# Successive substitutions in a nanobody against a UspA domain-containing protein

The target was a UspA domain-containing protein from Burkholderiales, a member of the universal stress protein family. The binder was a nanobody of 115 residues, altered one substitution at a time. Each substitution was made in the parent, meaning the best design so far, and was carried forward only if it was predicted to improve on that parent. None of the structures or binding effects described here was measured at the bench; all of them were computed by a structure prediction model. Residues are numbered sequentially along each chain.

Target sequence: MYKVLIAIDGSEHANRAIEAVARLPREPGDLEVVLVNVSNPVYYGDIPAPALQQVDEARRLQQERVLEDAAQLLRANGLTLGARHGTSGPVAAEIVELARETGAHLIAMGTRGMGAVGSLFLGSVALNVVHQSPVPVLLVK

Starting binder sequence: EVQLVESGGGLVQTGDSLRLSCAASGSKYPLELMAWFRQAPGKQRELVARVLSDGDTLYADFAKVRFTISRDTAKQTVYLQMSSLRPEDTAVYYCAVQERTRLYWGQGTQVTVSS

The predicted pose of the binder on its target:
Amino acid sequence: MYKVLIAIDGSEHANRAIEAVARLPREPGDLEVVLVNVSNPVYYGDIPAPALQQVDEARRLQQERVLEDAAQLLRANGLTLGARHGTSGPVAAEIVELARETGAHLIAMGTRGMGAVGSLFLGSVALNVVHQSPVPVLLVK
Amino acid sequence: EVQLVESGGGLVQTGDSLRLSCAASGSKYPLELMAWFRQAPGKQRELVARVLSDGDTLYADFAKVRFTISRDTAKQTVYLQMSSLRPEDTAVYYCAVQERTRLYWGQGTQVTVSS
């Protein structure tokens, strides 16, 4: 069983990674996907405890919506979903750590932040994942 | 924004056939795939079949023999021909289309198969 971890954030670039993985040569059932979304929450000022709980709940609900939308897109494209994870923290580190923990053979992700044609930079998350990953990384434009 | 209109559902008997159709409008970009999903009471929504813009099809195991998906690109319409219907096929059937990387959903059409 070949395991692909796909990092998604609800953007078009991240969703193109789903399409790219769906087009890899394979037999049905040869490949399963682990979806991951990592949130990096931003806290504004001193938030009272009850309001902070509501902010955290909204963040978790949005993360669940992003993951569910990606799961449906992945299924429509003929991929098998093995697991999905919503985490928070430093994005590249979380992606790499989860790839190790789940035993993923490949990380797939968008190249968010490359800009227009001719950009010299990958997005900071993609660059950090490539540098830290113990497995091959498929970057999708 | 893409809008989907489903039709063709209804109440039928075991062994009957139905043809579902779904017309898409309002797209600004080519539709990369068109698909049918279904959701039975108490179950998760599951893929039935999908067809790509190049005509390539994919079917769920339960659908491979009895159902046929097709699309008419000129009309931006997808069809699901269902044959040899069984009570287990009772569900709300949803049309879905992908524009760029976003799925759009129809409101669903009920298919009920009685013994």

In its modelled pose, the starting design lay across helical residues from two stretches of the target. Leu33 in CDR1 and the framework residue Phe37 rested on the target's Ala76, while Leu103 in CDR3 covered Gln72, Leu73 and Ala76. Also in CDR3, Gln98 hydrogen-bonded to the target's Glu19 and Asn77, Arg100 formed a salt bridge with Glu12, and Thr101 lay against Glu12, Asn15 and Arg16. One feature looked unfavorable: the binder's Glu32, in CDR1, sat close to the target's Glu19, placing two negative charges near each other.

## 1. Leucine 103 to methionine

With leucine 103 changed to methionine, predicted affinity went down by a wide margin, and the starting design remained the parent. Leu103, in CDR3, had packed against the target's Gln72, Leu73 and Ala76. The model found no placement for the methionine variant that could be trusted. Methionine is also hydrophobic, so a loss of greasy character does not explain the result; the different side-chain shape may matter, but the contacts cannot show it.

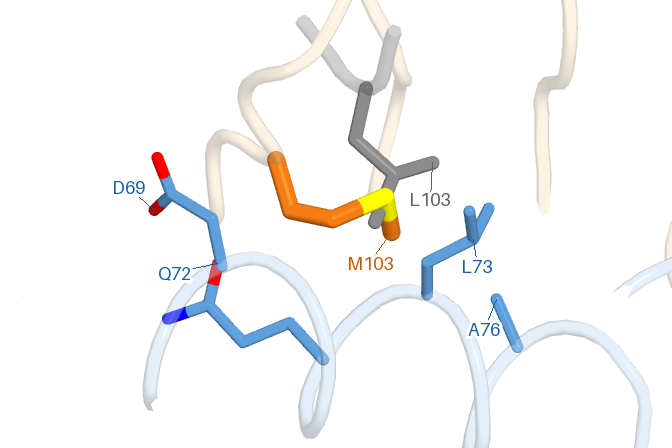
Close-up of leucine 103 to methionine, with the old side chain gray, the new one orange, and the target's Asp69, Gln72, Leu73 and Ala76 blue. Only one of the repeated predictions is pictured each time, with dashes for its possible hydrogen bonds; some don't hold up in repeat predictions, and the text doesn't count them.

## 2. Threonine 57 to alanine

Taken on its own, threonine 57 to alanine appeared in the prediction to be binding-neutral, and the parent was kept. This CDR2 residue had no steady contact with the target either before or after the substitution. The loss of a small polar group there probably went unnoticed because nothing on the target depended on it.

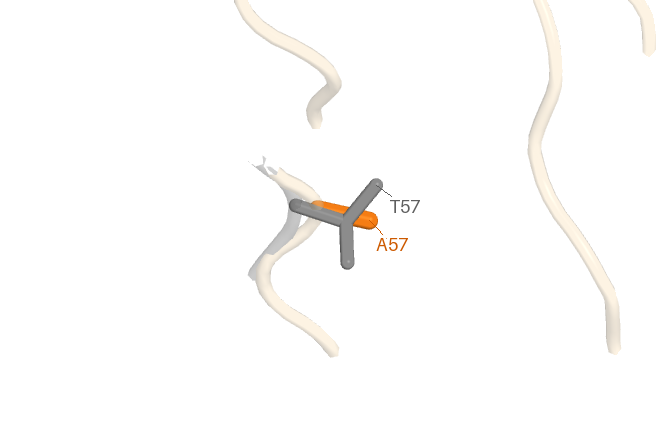
Close-up of threonine 57 to alanine, with no target residue close enough to be drawn.

## 3. Threonine 101 to tyrosine

The binder was changed by threonine 101 to tyrosine, and what followed for binding was a predicted enhancement. The tyrosine variant became the new parent. In CDR3, Thr101 had packed on the target's Glu12, Asn15 and Arg16, with its backbone hydrogen-bonded to Asn15. Tyr101 kept all of this and also reached Glu19. The larger side chain probably helped by covering more of the helix.

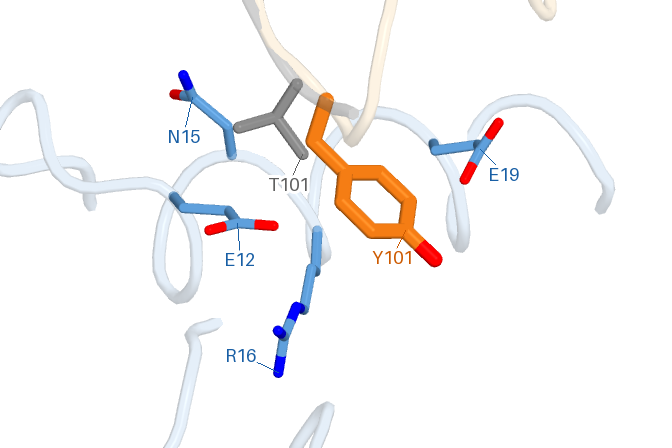
Close-up of threonine 101 to tyrosine, with the target's Glu12, Asn15, Arg16 and Glu19.

## 4. Glutamate 32 to glutamine

Swapped into the parent, the glutamate 32 to glutamine change was predicted not to alter binding to the target, and it was not carried forward. In CDR1, Glu32 had faced the like charge of the target's Glu19; Gln32 hydrogen-bonded to that residue instead. The local chemistry looked better, yet the ranking barely moved. Perhaps a neutral partner gained too little from an acidic residue to matter.

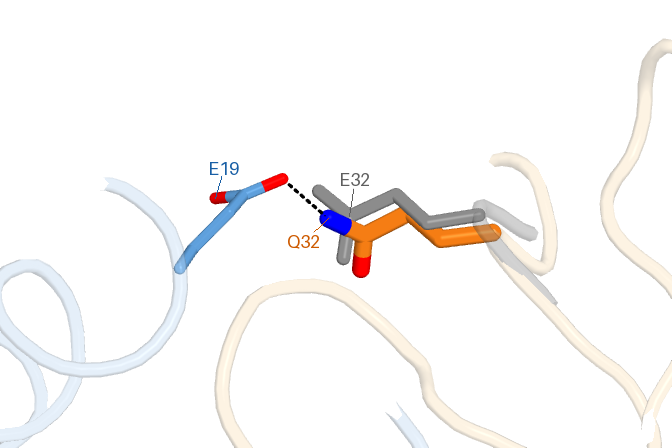
Close-up of glutamate 32 to glutamine, with the target's Glu19.

## 5. Leucine 103 to arginine

According to the prediction, the leucine 103 to arginine variant bound the target far worse than the parent, which was retained. In the parent, Leu103 packed on the target's Gln72 and Leu73. With arginine in its place, no reliable pose emerged. A long, charged side chain is a poor replacement in nonpolar packing, although the methionine result indicates that charge cannot be the whole story at this position.

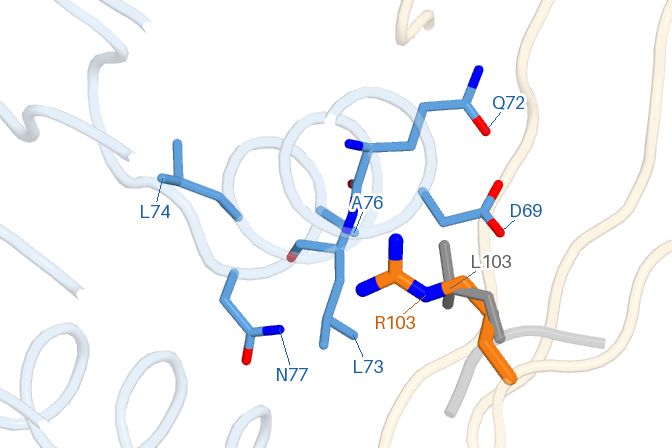
Close-up of leucine 103 to arginine, the variant laid onto the earlier design's pose, with the target's Asp69, Gln72, Leu73, Leu74, Ala76 and Asn77.

## 6. Glutamate 32 to arginine

With glutamate 32 changed to arginine, predicted affinity went up, and this variant became the parent. The repulsive pairing with the target's Glu19 was replaced by a salt bridge, at the price of a like charge near Arg23. The pose also shifted: Asp54 and Asp56 of the binder now formed salt bridges with the target's Arg23, and Arg50 hydrogen-bonded to Asn77 rather than to the backbone of Ala76. Gln98 lost its hydrogen bond to Asn77. The reversal of charge opposite Glu19 is the likeliest reason for the gain, but the shift may have contributed.

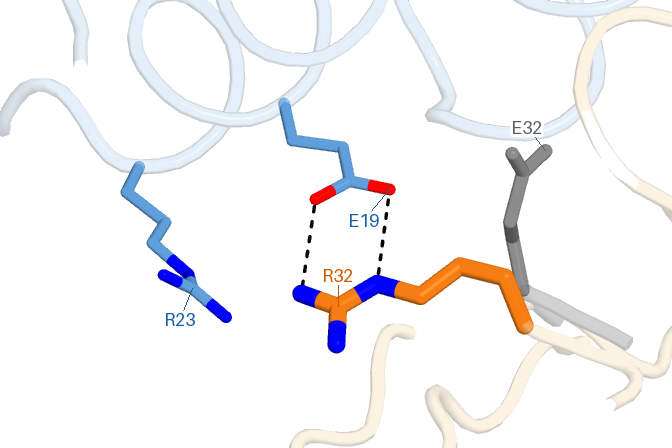
Close-up of glutamate 32 to arginine, the old binder laid onto the new pose, with the target's Glu19 and Arg23.

## 7. Leucine 58 to threonine

Taken on its own, leucine 58 to threonine appeared to disfavor binding strongly in the prediction, and the parent stood. Leu58, in CDR2, had made only slight contact with the target's Asn77 and Gly78, and Thr58 made no steady contact at all. The pose shifted, costing the packing of Leu47 on Ala76 and the salt bridge between Asp54 and the target's Arg23, while Arg50 turned to the backbones of Ala76 and Asn77. The smaller, more polar side chain may have supported the parent's pose less well.

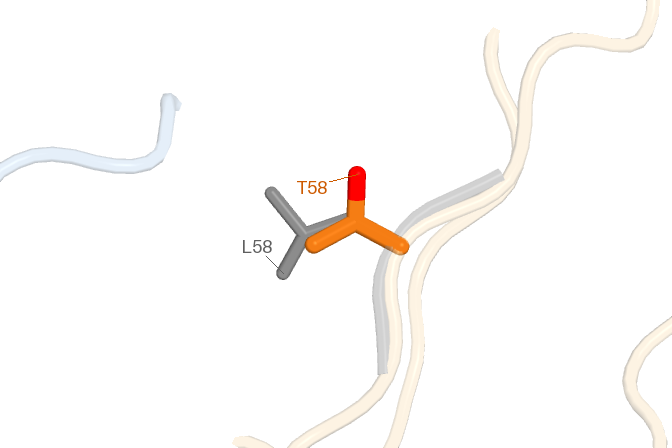
Close-up of leucine 58 to threonine, the old binder laid onto the new pose, with no target residue close enough to be drawn.

## 8. Leucine 33 to glutamine

The binder was changed by leucine 33 to glutamine, and what followed for binding was a large predicted impairment; the parent was unchanged. In CDR1, Leu33 had packed on the target's Ala76. The glutamine variant gave no dependable pose. A polar side chain is probably a poor match for a small nonpolar surface such as Ala76.

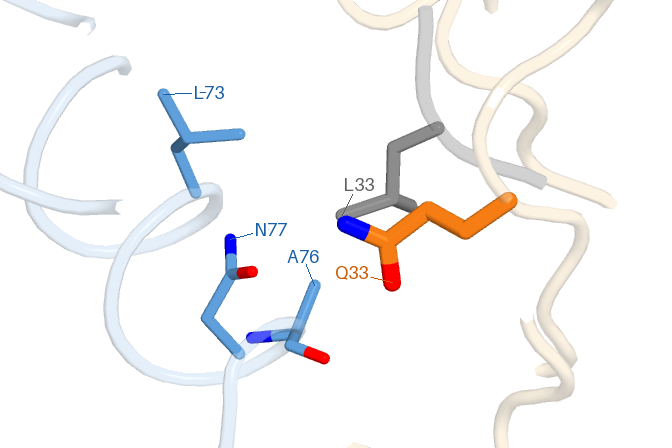
Close-up of leucine 33 to glutamine, with the target's Leu73, Ala76 and Asn77.

## 9. Tyrosine 101 to valine

Swapped into the parent, the tyrosine 101 to valine change was predicted to boost binding to the target, and it was carried forward. In the pose adopted since arginine 32 was introduced, Tyr101 had packed only on the target's Gly10. Val101 packed on Ser11 and Glu12, and Leu52 in CDR2 gained contact with Glu19. A compact nonpolar side chain may have suited this rearranged surface better than a bulky aromatic one.

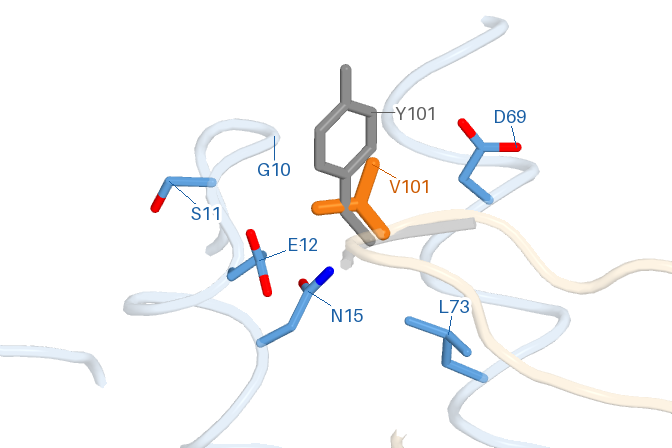
Close-up of tyrosine 101 to valine, with the target's Gly10, Ser11, Glu12, Asn15, Asp69 and Leu73.

## 10. Arginine 100 to histidine

According to the prediction, the arginine 100 to histidine variant bound the target no differently from the parent, and it was set aside. Arg100, in CDR3, had packed on the target's Glu12 and formed a salt bridge with it. His100 still packed there and made a hydrogen bond instead. The retained polar contact may have offset the lost salt bridge.

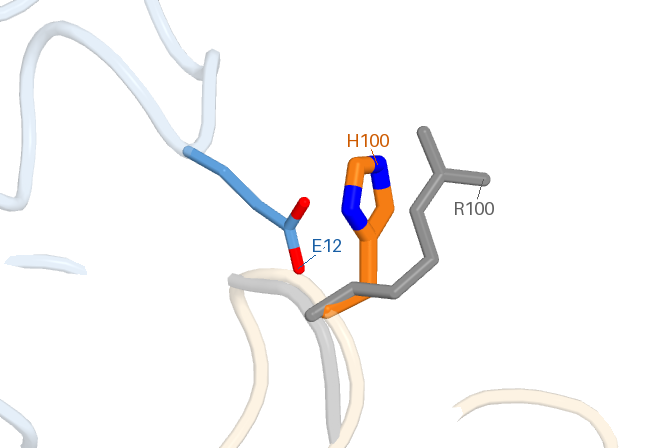
Close-up of arginine 100 to histidine, with the target's Glu12.

## 11. Leucine 103 to lysine

With leucine 103 changed to lysine, predicted affinity went down sharply, and the parent was kept. Leu103 had again been packed on the target's Gln72, Leu73 and Ala76, and the lysine variant could not be placed with confidence. A charged side chain is costly to bury against nonpolar residues, which probably counted against lysine as it had against arginine.

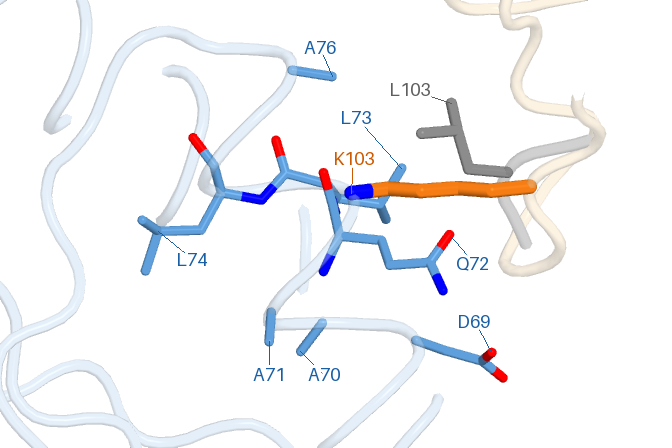
Close-up of leucine 103 to lysine, the variant laid onto the earlier design's pose, with the target's Asp69, Ala70, Ala71, Gln72, Leu73, Leu74 and Ala76.

## 12. Glutamine 98 to arginine

Taken on its own, glutamine 98 to arginine appeared in the prediction to disfavor binding by a large margin, and it was not adopted. Gln98, in CDR3, had packed on the target's Leu73. No trustworthy pose was obtained with arginine. The added bulk and charge were probably unwelcome beside a leucine.

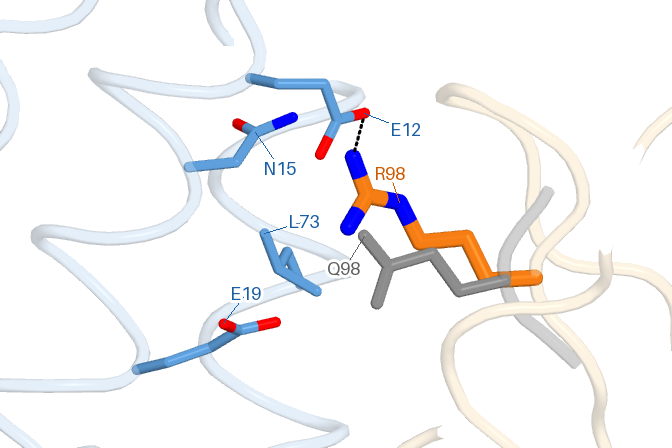
Close-up of glutamine 98 to arginine, with the target's Glu12, Asn15, Glu19 and Leu73.

## 13. Leucine 52 to methionine

The binder was changed by leucine 52 to methionine, with no net effect on binding predicted, and the parent remained in place. Both side chains packed on the target's Glu19 from CDR2. Nearby, Arg32 also came to pack on Glu19 and no longer sat close to the like charge of Arg23. The two residues are similar in size and polarity, which fits the unchanged ranking.

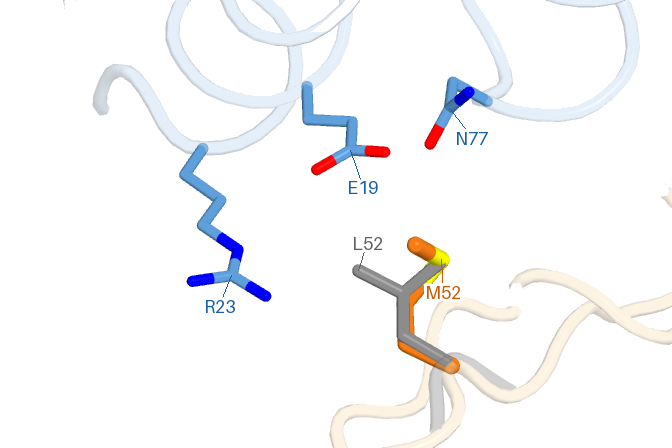
Close-up of leucine 52 to methionine, with the target's Glu19, Arg23 and Asn77.

## 14. Aspartate 54 to glutamate

Swapped into the parent, the aspartate 54 to glutamate change was predicted not to alter binding to the target, and it was not carried forward. Either acid, in CDR2, formed a salt bridge with the target's Arg23. The negative charge was preserved, and the slightly longer side chain seemed to make little difference.

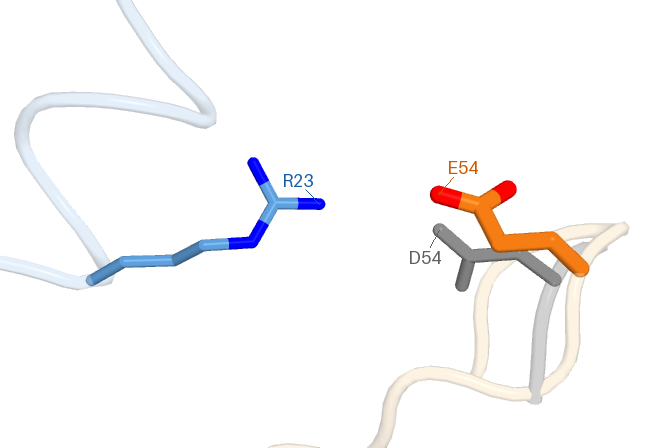
Close-up of aspartate 54 to glutamate, with the target's Arg23.

## 15. Arginine 50 to alanine

According to the prediction, the arginine 50 to alanine variant bound the target far worse than the parent, which was retained. Arg50, in CDR2, had hydrogen-bonded to the target's Asn77. The binder settled into a different pose in which Ala50 came only marginally near Val55. Alanine is too short and nonpolar to replace arginine's hydrogen bond, which may be why the original arrangement was lost.

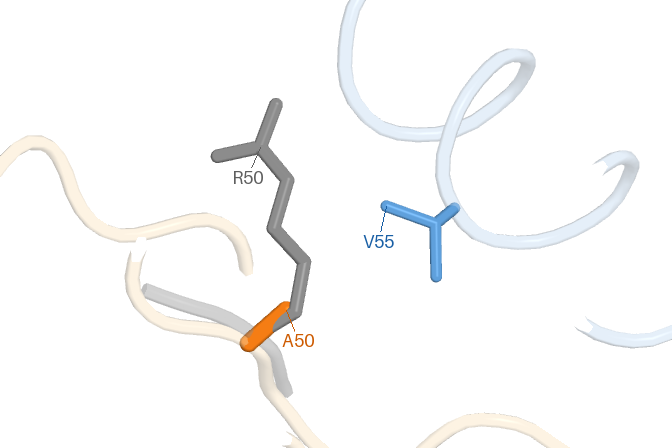
Close-up of arginine 50 to alanine, the old binder laid onto the new pose, with the target's Val55.

## 16. Arginine 50 to tyrosine

With arginine 50 changed to tyrosine, predicted affinity went down, again by a wide margin, and the parent was kept. The hydrogen bond from Arg50 to the target's Asn77 had no established successor, since the model reached no firm pose. Tyrosine can also form hydrogen bonds, so polarity alone was evidently not enough; arginine's length or charge may be needed.

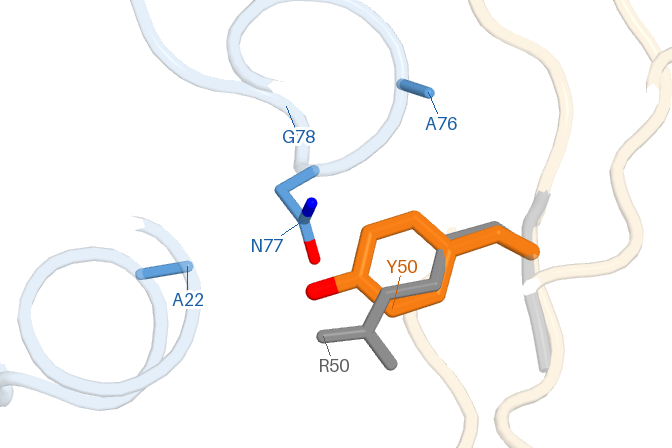
Close-up of arginine 50 to tyrosine, the variant laid onto the earlier design's pose, with the target's Ala22, Ala76, Asn77 and Gly78.

## 17. Arginine 100 to asparagine

Taken on its own, arginine 100 to asparagine appeared in the prediction to be binding-neutral, and the parent was unchanged. The packing and salt bridge that Arg100 had made with the target's Glu12 gave way to a marginal contact from the shorter, uncharged Asn100. As with histidine, the loss of the salt bridge cost little, which suggests that this pairing contributed little overall.

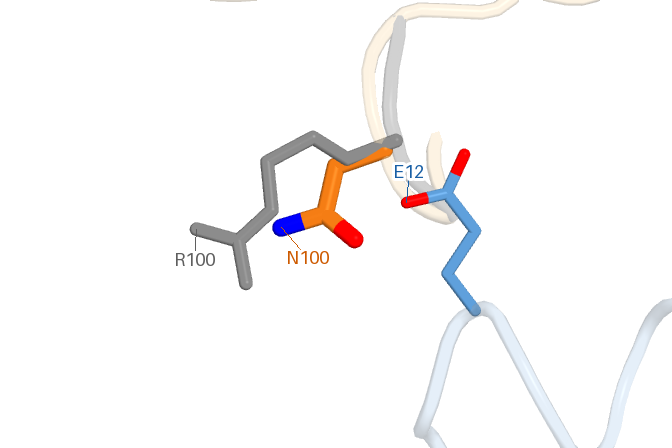
Close-up of arginine 100 to asparagine, with the target's Glu12.

## 18. Aspartate 56 to methionine

The binder was changed by aspartate 56 to methionine, and what followed for binding was a plain predicted impairment; the substitution was rejected. Asp56, in CDR2, had formed a salt bridge with the target's Arg23, whereas Met56 merely packed on it. The hydrogen bond from Arg50 to Asn77 also disappeared, while Arg32 no longer sat near Arg23. Losing the negative charge opposite an arginine probably accounts for at least part of the decline.

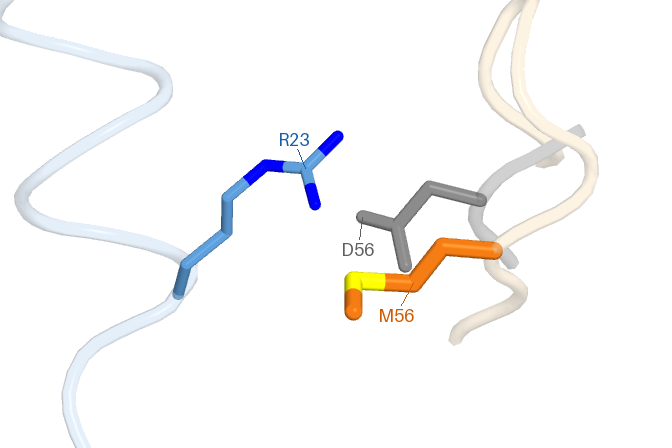
Close-up of aspartate 56 to methionine, with the target's Arg23.

## The final design and what the target wants

The best design overall was the parent established by tyrosine 101 to valine. It differed from the starting binder at two positions, with arginine at 32 and valine at 101, and was predicted to bind far better.

Final binder sequence: EVQLVESGGGLVQTGDSLRLSCAASGSKYPLRLMAWFRQAPGKQRELVARVLSDGDTLYADFAKVRFTISRDTAKQTVYLQMSSLRPEDTAVYYCAVQERVRLYWGQGTQVTVSS

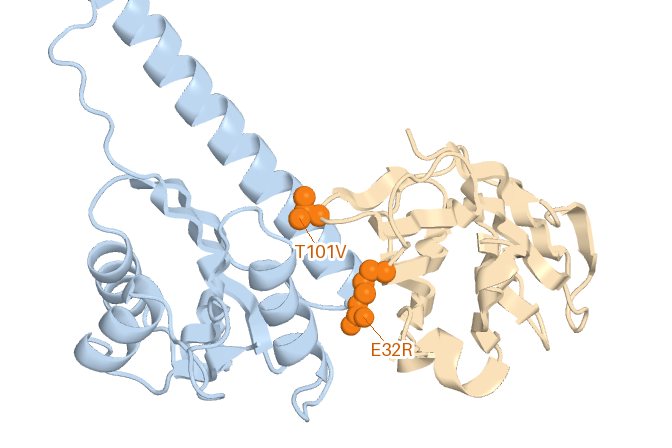
The whole final complex, with the target pale blue, the binder pale orange, and the side chains that differ from the start shown as orange spheres.

The predictions favored a binder that matched the target's charges around a nonpolar center. At that center, leucines 33 and 103 covered the target's Ala76, with Leu103 also reaching Gln72 and Leu73. Position 103 seemed to need leucine itself, since methionine, arginine and lysine all fared far worse. Glutamine was strongly disfavored at 33, as was threonine at 58. Position 98, beside Leu73, did not accept arginine.

Around this center, the target's Glu19 favored a positive charge at position 32: arginine helped, whereas neutral glutamine did not. The target's Arg23 called for acids in CDR2. Aspartate and glutamate served equally at 54, while methionine at 56 was worse. Arginine at 50, hydrogen-bonded to Asn77, was replaceable by neither alanine nor tyrosine.

Other positions were more forgiving. Histidine and asparagine matched arginine at 100, methionine matched leucine at 52, and alanine matched threonine at 57. At 101 the preference may depend on the pose: tyrosine improved on threonine in the original arrangement, and valine improved on tyrosine after the shift, but threonine was not retried there. In sum, the predictions favored keeping the leucine contacts intact, placing opposite charges against Glu19 and Arg23, and avoiding charged side chains against Leu73 and Ala76.